# Substitutions in a minibinder against a bacterial motility quorum-sensing regulator

Target, the motility quorum-sensing regulator: MEKRKPTYDLGSFQDAARRGEVAVTRTAAQAAQRLGFDYDGMMAVIESMNRRHFYKSMTAYADNAAWQDVYHVPTSAGILYVKFMAGRISAFDLLSFKEK

Starting binder, 82 residues: NMTDEEREIYLVALIKELEAKLVALAALVKGLAAEYKRNGSTVGRDQLHAQRRADKKTKFQLFEAEEMLANARRRIRNGLSN

Predicted structure:
Amino acid sequence: MEKRKPTYDLGSFQDAARRGEVAVTRTAAQAAQRLGFDYDGMMAVIESMNRRHFYKSMTAYADNAAWQDVYHVPTSAGILYVKFMAGRISAFDLLSFKEK
Amino acid sequence: NMTDEEREIYLVALIKELEAKLVALAALVKGLAAEYKRNGSTVGRDQLHAQRRADKKTKFQLFEAEEMLANARRRIRNGLSN
């Protein structure tokens, strides 16, 4: 399922990045590594995000309210598909960090 | 100029070092979080944030080392099959 309104507050996600409260999933880490980003680089991209970059909110499960927000973020490495959700341990999980 | 066999030895040692660092960081972060919850000091908050970032950065470095090790081992195996 998809919707055109953010589920999460972008400012809260950016604050979590500053605080070390964003966990990077293996999938996001692999894609970021191939693009030449290290951890600090990924967090800098998150901190640069803007509400106008919002693309969609989505869920992988038809009966699940676990929504994921997707942004298309302009960077020096091109436009990135950045996807995140509420984390179980950290405040947020970064699920995707790849070329759009 | 390191061979893949030498790289494997180096990366195994690096991974052990990073794993030990993560154990130490986990304990430090847990202690700082408890301290901040009790007193809320600005200095304590800044230190907590810095160590949480260090923990996440070290986890990413561990991921990178594990990927490089897997790649080196794959090259060694493929070289032996030719």

The site spans target residues R18 to M42, with I89 and S90 alongside. It includes a loop at G20 and E21, a short strand from V22 to V24, and helical surface carrying R26, A29, Q30, Q33 and Y39. The binder faces it with its second helix.

All structures and outcomes here are computed predictions, untested by experiment. Each design makes one substitution in the reference, the best binder so far, beginning with the starting sequence.

## Design 1

Binder H49 rests against target R19. Does H to D at position 49 make this binder stickier to the target?

Result: No, it is predicted to be far less sticky, and no reliable pose emerges. Aspartate could pair with arginine in principle, but probably cannot replace the ring's packing surface.

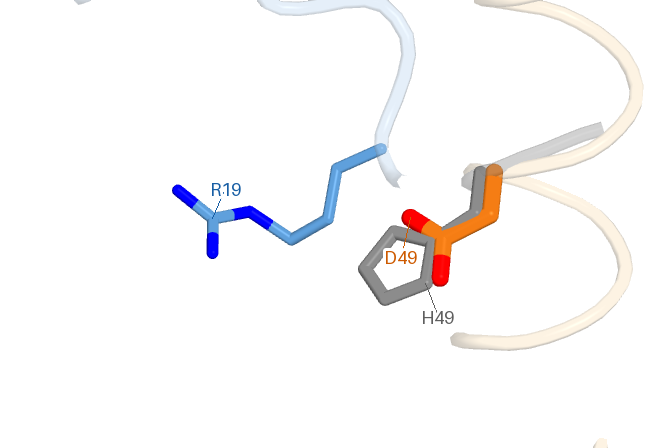
H to D at position 49 near target R19, overlaid on the reference pose, with the old side chain gray, the new one orange and target residues blue. Only one of the repeated predictions is pictured each time, with dashes for its possible hydrogen bonds; the description keeps to bonds found in a majority of the models.

## Design 2

Binder F63 lies against target R26, A29, Q30 and Q33. In which direction does F to E at position 63 push binding?

Result: Sharply downward in the prediction, with no convincing placement of the binder. A carboxylate may be costly to shield from water beside target A29.

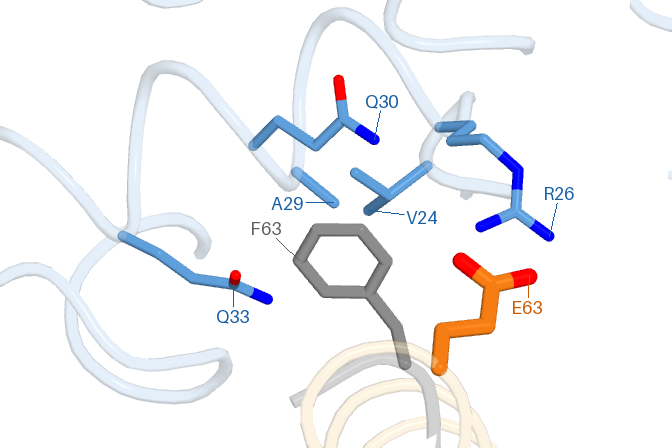
F to E at position 63, with target R26, A29, Q30 and Q33.

## Design 3

Binder E67 forms a salt bridge with target R26. Is binding gained or reduced with E to Q at position 67?

Result: Predicted binding is greatly reduced, and the pose becomes uncertain. Glutamine keeps the size but removes the charge, suggesting that the starting pose depends on this salt bridge.

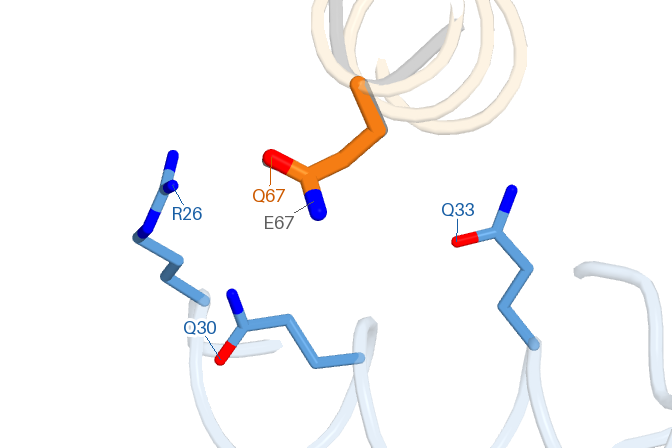
E to Q at position 67, overlaid on the reference pose, with target R26, Q30 and Q33.

## Design 4

Binder K56 hydrogen-bonds to the backbone of target G20 and touches A23 and Y39. Does K to N at position 56 make the binder stickier?

Result: Yes, stickier as modelled, and this becomes the reference. N56 keeps the G20 bond and adds one to target Y39, so a compact amide seems to fit better. Elsewhere, binder F60 and F63 gain backbone hydrogen bonds to target Q33 and Q30, while binder R53 loses its salt bridge to target E47.

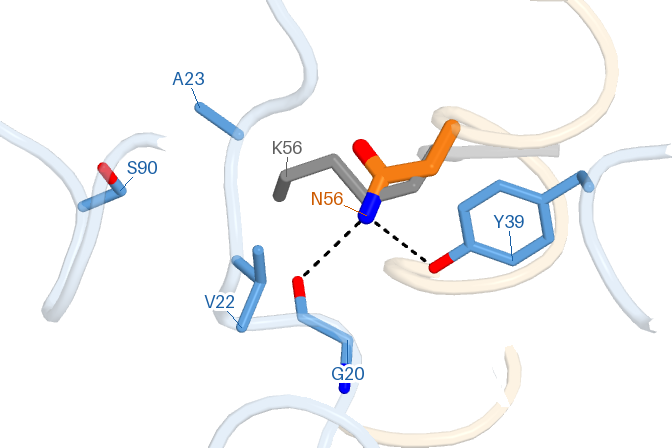
K to N at position 56, with target G20, A23 and Y39.

## Design 5

Binder N56 hydrogen-bonds to target G20 and Y39. In which direction does N to L at position 56 push binding?

Result: Downward, by prediction. Leucine still touches both residues, but its side chain cannot hydrogen-bond, which probably explains the loss.

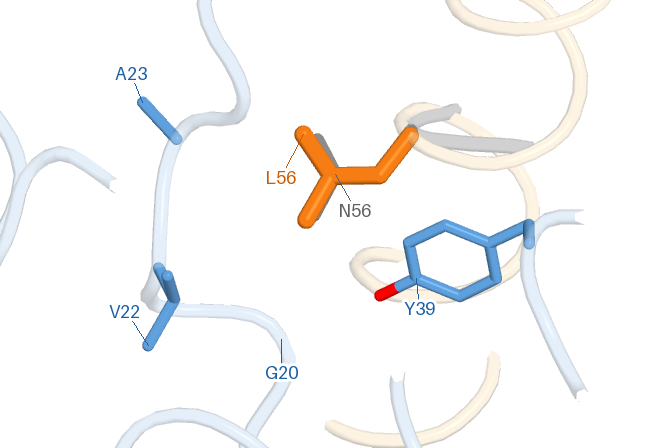
N to L at position 56, with target G20 and Y39.

## Design 6

Binder F63 contacts target R26 and A29, and its backbone bonds to Q30. Is binding gained or reduced with F to D at position 63?

Result: Computed binding is greatly reduced, leaving no dependable pose. Like glutamate, aspartate suggests that negative charge is unwelcome here, despite the nearby arginine.

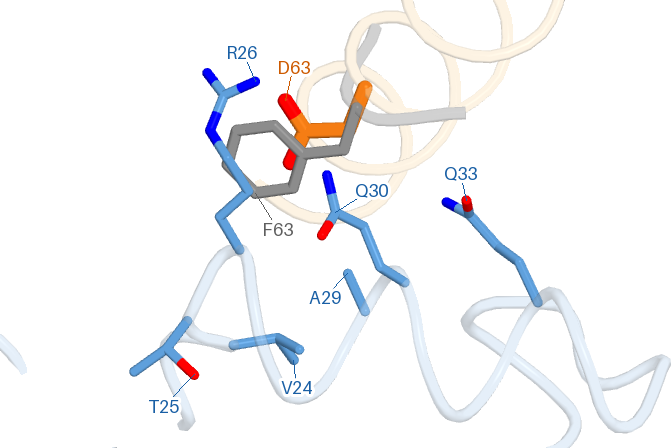
F to D at position 63, with target R26, A29 and Q30.

## Design 7

Binder F63 still meets target R26, A29 and Q30 in the reference. Does F to Y at position 63 make the binder stickier?

Result: Yes, it is predicted to be stickier, and Y63 joins N56 in the reference. Tyrosine makes the same contacts as phenylalanine, so they do not explain the gain.

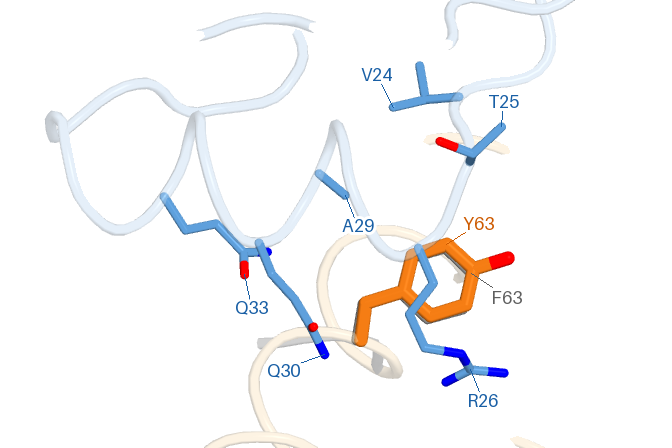
F to Y at position 63, with target R26, A29 and Q30.

## Design 8

Binder Y63 leans on target R26 and A29, with its backbone bonded to Q30. In which direction does Y to A at position 63 push binding?

Result: Upward in the prediction, so the reference now carries N56 and A63. The binder shifts, placing A63 against target Q30 and Q33. Binder H49 gains hydrogen bonds to target E21 and the R19 backbone. Binder R52 gives up its salt bridge to target E21, and binder R53 its bond to the target A17 backbone. Removing the ring may let the helix settle more favorably.

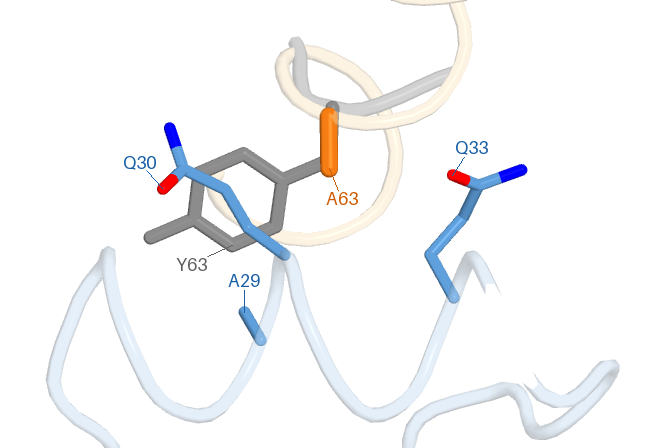
Y to A at position 63, with the old binder overlaid on the new pose beside target A29, Q30 and Q33.

## Design 9

Binder E64 sits against target Q33. Is binding gained or reduced with E to V at position 64?

Result: Greatly reduced, as modelled. Valine still touches Q33, but the pose moves: binder H49 loses its bond to the target R19 backbone, and binder R52 and R53 recover some earlier contacts. Valine's branched shape, poorly suited to helices, may disturb the seating.

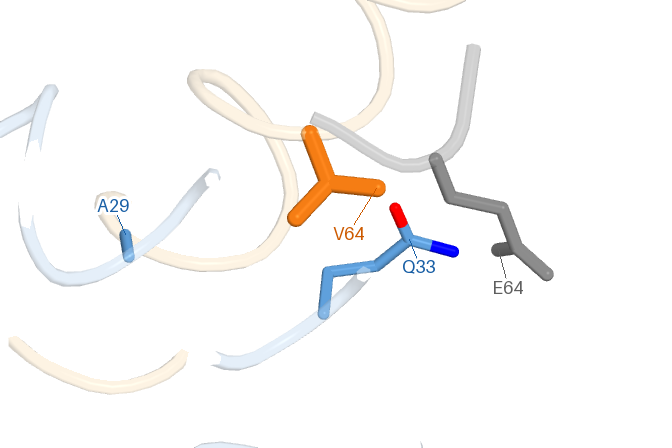
E to V at position 64, with target A29 and Q33.

## Design 10

Binder E67 now hydrogen-bonds to target Q33. Does E to T at position 67 make the binder stickier?

Result: No, it is predicted to be about equally sticky, and the reference keeps E67. Threonine preserves the Q33 bond. Charge probably matters less here than in design 3 because binder E66 now supplies the salt bridge to target R26.

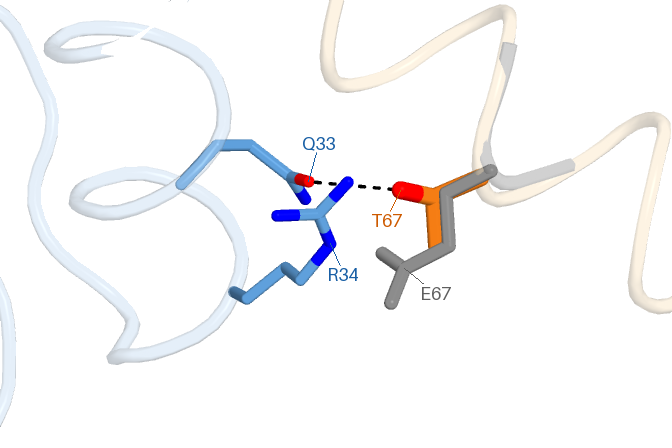
E to T at position 67, with target Q33 and R34.

## Design 11

Binder R53 hydrogen-bonds to the backbone of target R18 and R19 and touches G20 and Y39. In which direction does R to Q at position 53 push binding?

Result: Predicted binding moves downward. Glutamine retains only the Y39 contact, and binder R52 loses touch with target A23. Arginine's reach and multiple hydrogen-bond donors appear better suited to this stretch of backbone.

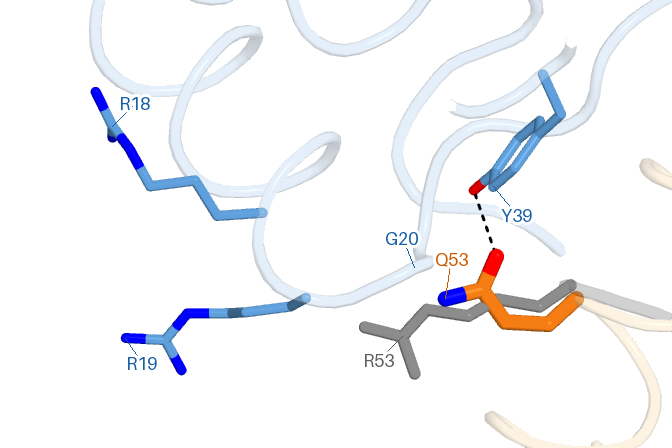
R to Q at position 53, with target R18, R19, G20 and Y39.

## Design 12

Binder F60 nestles among target A29, A32, F37, D38, Y39 and M42. Is binding gained or reduced with F to V at position 60?

Result: Greatly reduced in the prediction, with no trustworthy pose. Valine is probably too small to fill this largely hydrophobic pocket.

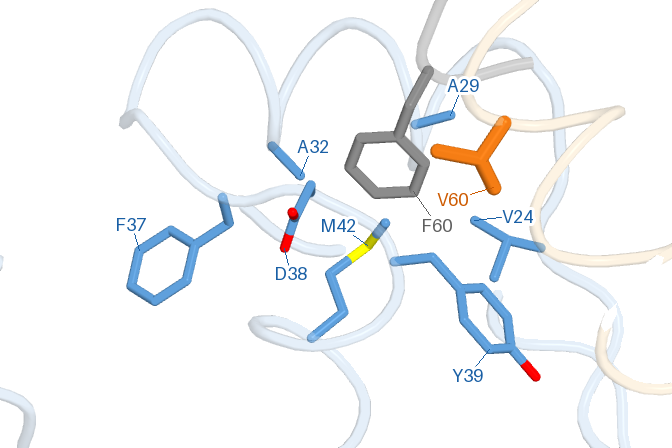
F to V at position 60, with target A29, A32, F37, Y39 and M42.

## Design 13

Binder N56 now hydrogen-bonds to the backbone of target V22 and V24 and touches Y39. Does N to F at position 56 make the binder stickier?

Result: No, far less sticky as computed. The strand hydrogen bonds vanish and the binder shifts, putting F56 against target A29, Q33, D38, Y39 and M42, largely the patch that held binder F60. Binder H49 also loses its bonds to target R19 and E21. A bulky ring apparently cannot take the amide's place along the strand.

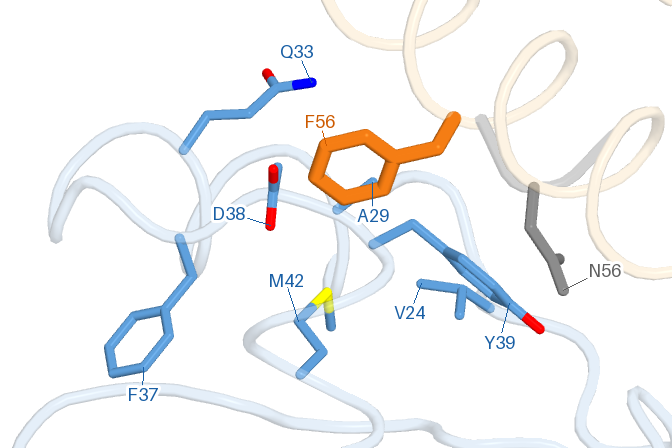
N to F at position 56, with target V24, A29, Q33, Y39 and M42.

## Design 14

Binder F60 occupies the pocket that includes target A32, F37 and M42. In which direction does F to L at position 60 push binding?

Result: Steeply downward, by prediction. Leucine keeps most pocket contacts and adds target Q33, but misses A32 and F37. Hydrogen bonds from binder R53 to target R18 and from binder E66 to target Q30 also disappear. Hydrophobicity alone seems insufficient without the ring's reach and shape.

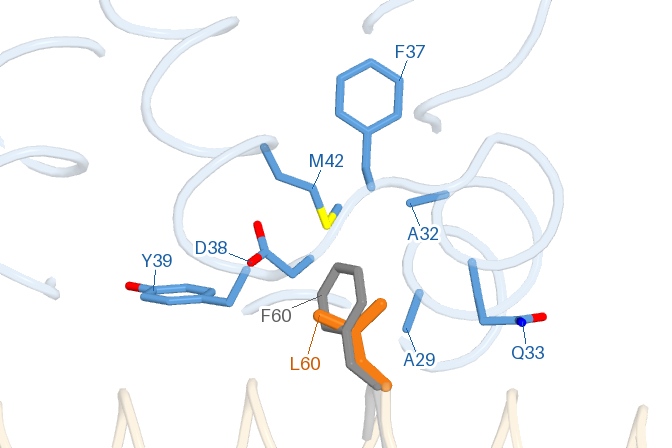
F to L at position 60, with target A32, Q33, F37, Y39 and M42.

## Design 15

Binder L22, on the first helix, only grazes target R26. Is binding gained or reduced with L to I at position 22?

Result: Modelled binding is greatly reduced. Isoleucine makes no lasting target contact, yet binder H49 loses its bonds to target R19 and E21, and binder R52 and N56 regain earlier contacts with target G20. Losing so faint a contact hardly explains the drop; altered packing between the binder's helices may be responsible.

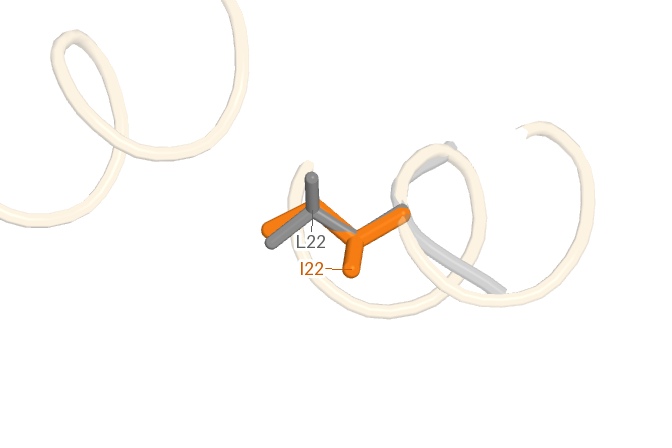
L to I at position 22, with the old binder overlaid on the new pose and no target residue near enough to draw.

## Design 16

Binder K59 hydrogen-bonds to the backbone of target V24 and lies alongside R26. Does K to Y at position 59 make the binder stickier?

Result: No, it is expected to be far less sticky, and its placement is unresolved. A rigid ring probably cannot reach the strand backbone as flexible lysine does.

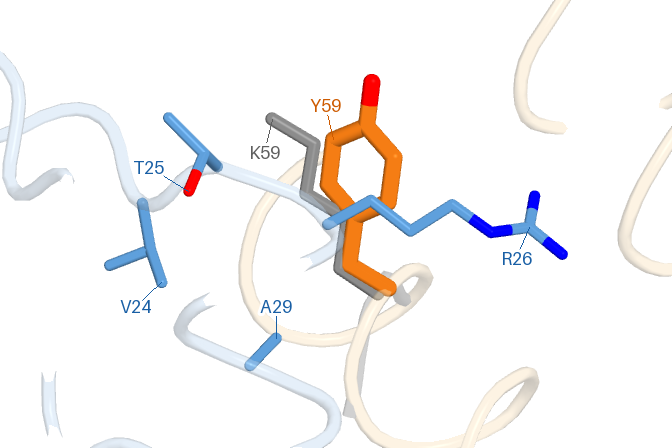
K to Y at position 59, with target V24, T25 and R26.

## Design 17

Binder R52 touches target E21, A23 and S90 and hydrogen-bonds to the I89 backbone. In which direction does R to H at position 52 push binding?

Result: Far downward in the prediction. Histidine keeps only the S90 contact, and binder R53 loses contacts with target R18 and G20. Histidine is likely too short to span the target's strand and its I89 loop.

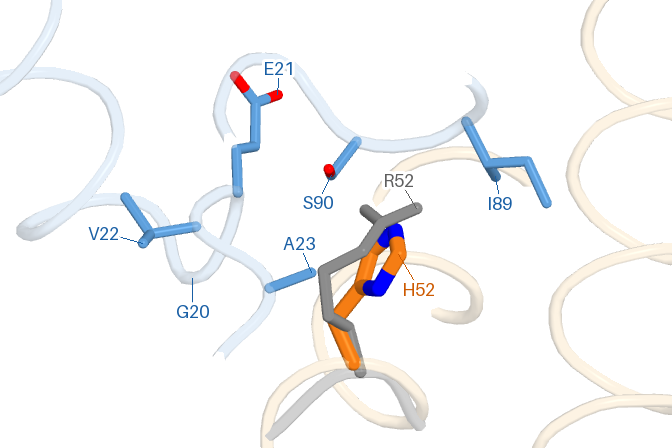
R to H at position 52, with target E21, A23, I89 and S90.

## What the target wants from a binder

The best binder is design 8, carrying K to N at position 56 and F to A at position 63. It is predicted to bind far better than the start, with a confidently modelled interface.

Its sequence: NMTDEEREIYLVALIKELEAKLVALAALVKGLAAEYKRNGSTVGRDQLHAQRRADNKTKFQLAEAEEMLANARRRIRNGLSN

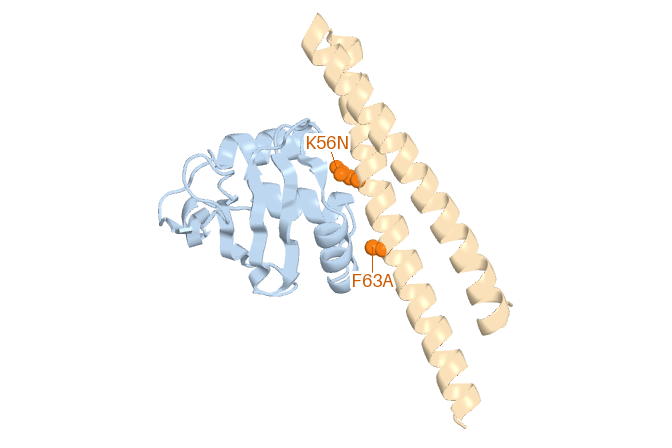
The final complex, with the target pale blue, the binder pale orange and the substituted side chains, N56 and A63, as orange spheres.

The predictions favor a helix that anchors a large aromatic side chain, F60, in the pocket around target A32, F37, Y39 and M42. Polar binder residues then bond to the target's backbone: histidine at 49, long arginines at 52 and 53, a compact amide at 56 and flexible lysine at 59. Alanine is the best residue tried at binder position 63. In the resulting pose, binder E66 pairs with target R26, and position 67 accepts either glutamate or threonine.

The predictions disfavor acidic residues at binder positions 49 and 63, hydrophobic replacements at 56, a ring at 59, and smaller side chains at 52, 53 or 60. They also favor keeping binder L22 and E64 over the beta-branched replacements tried, even though these positions touch little of the target.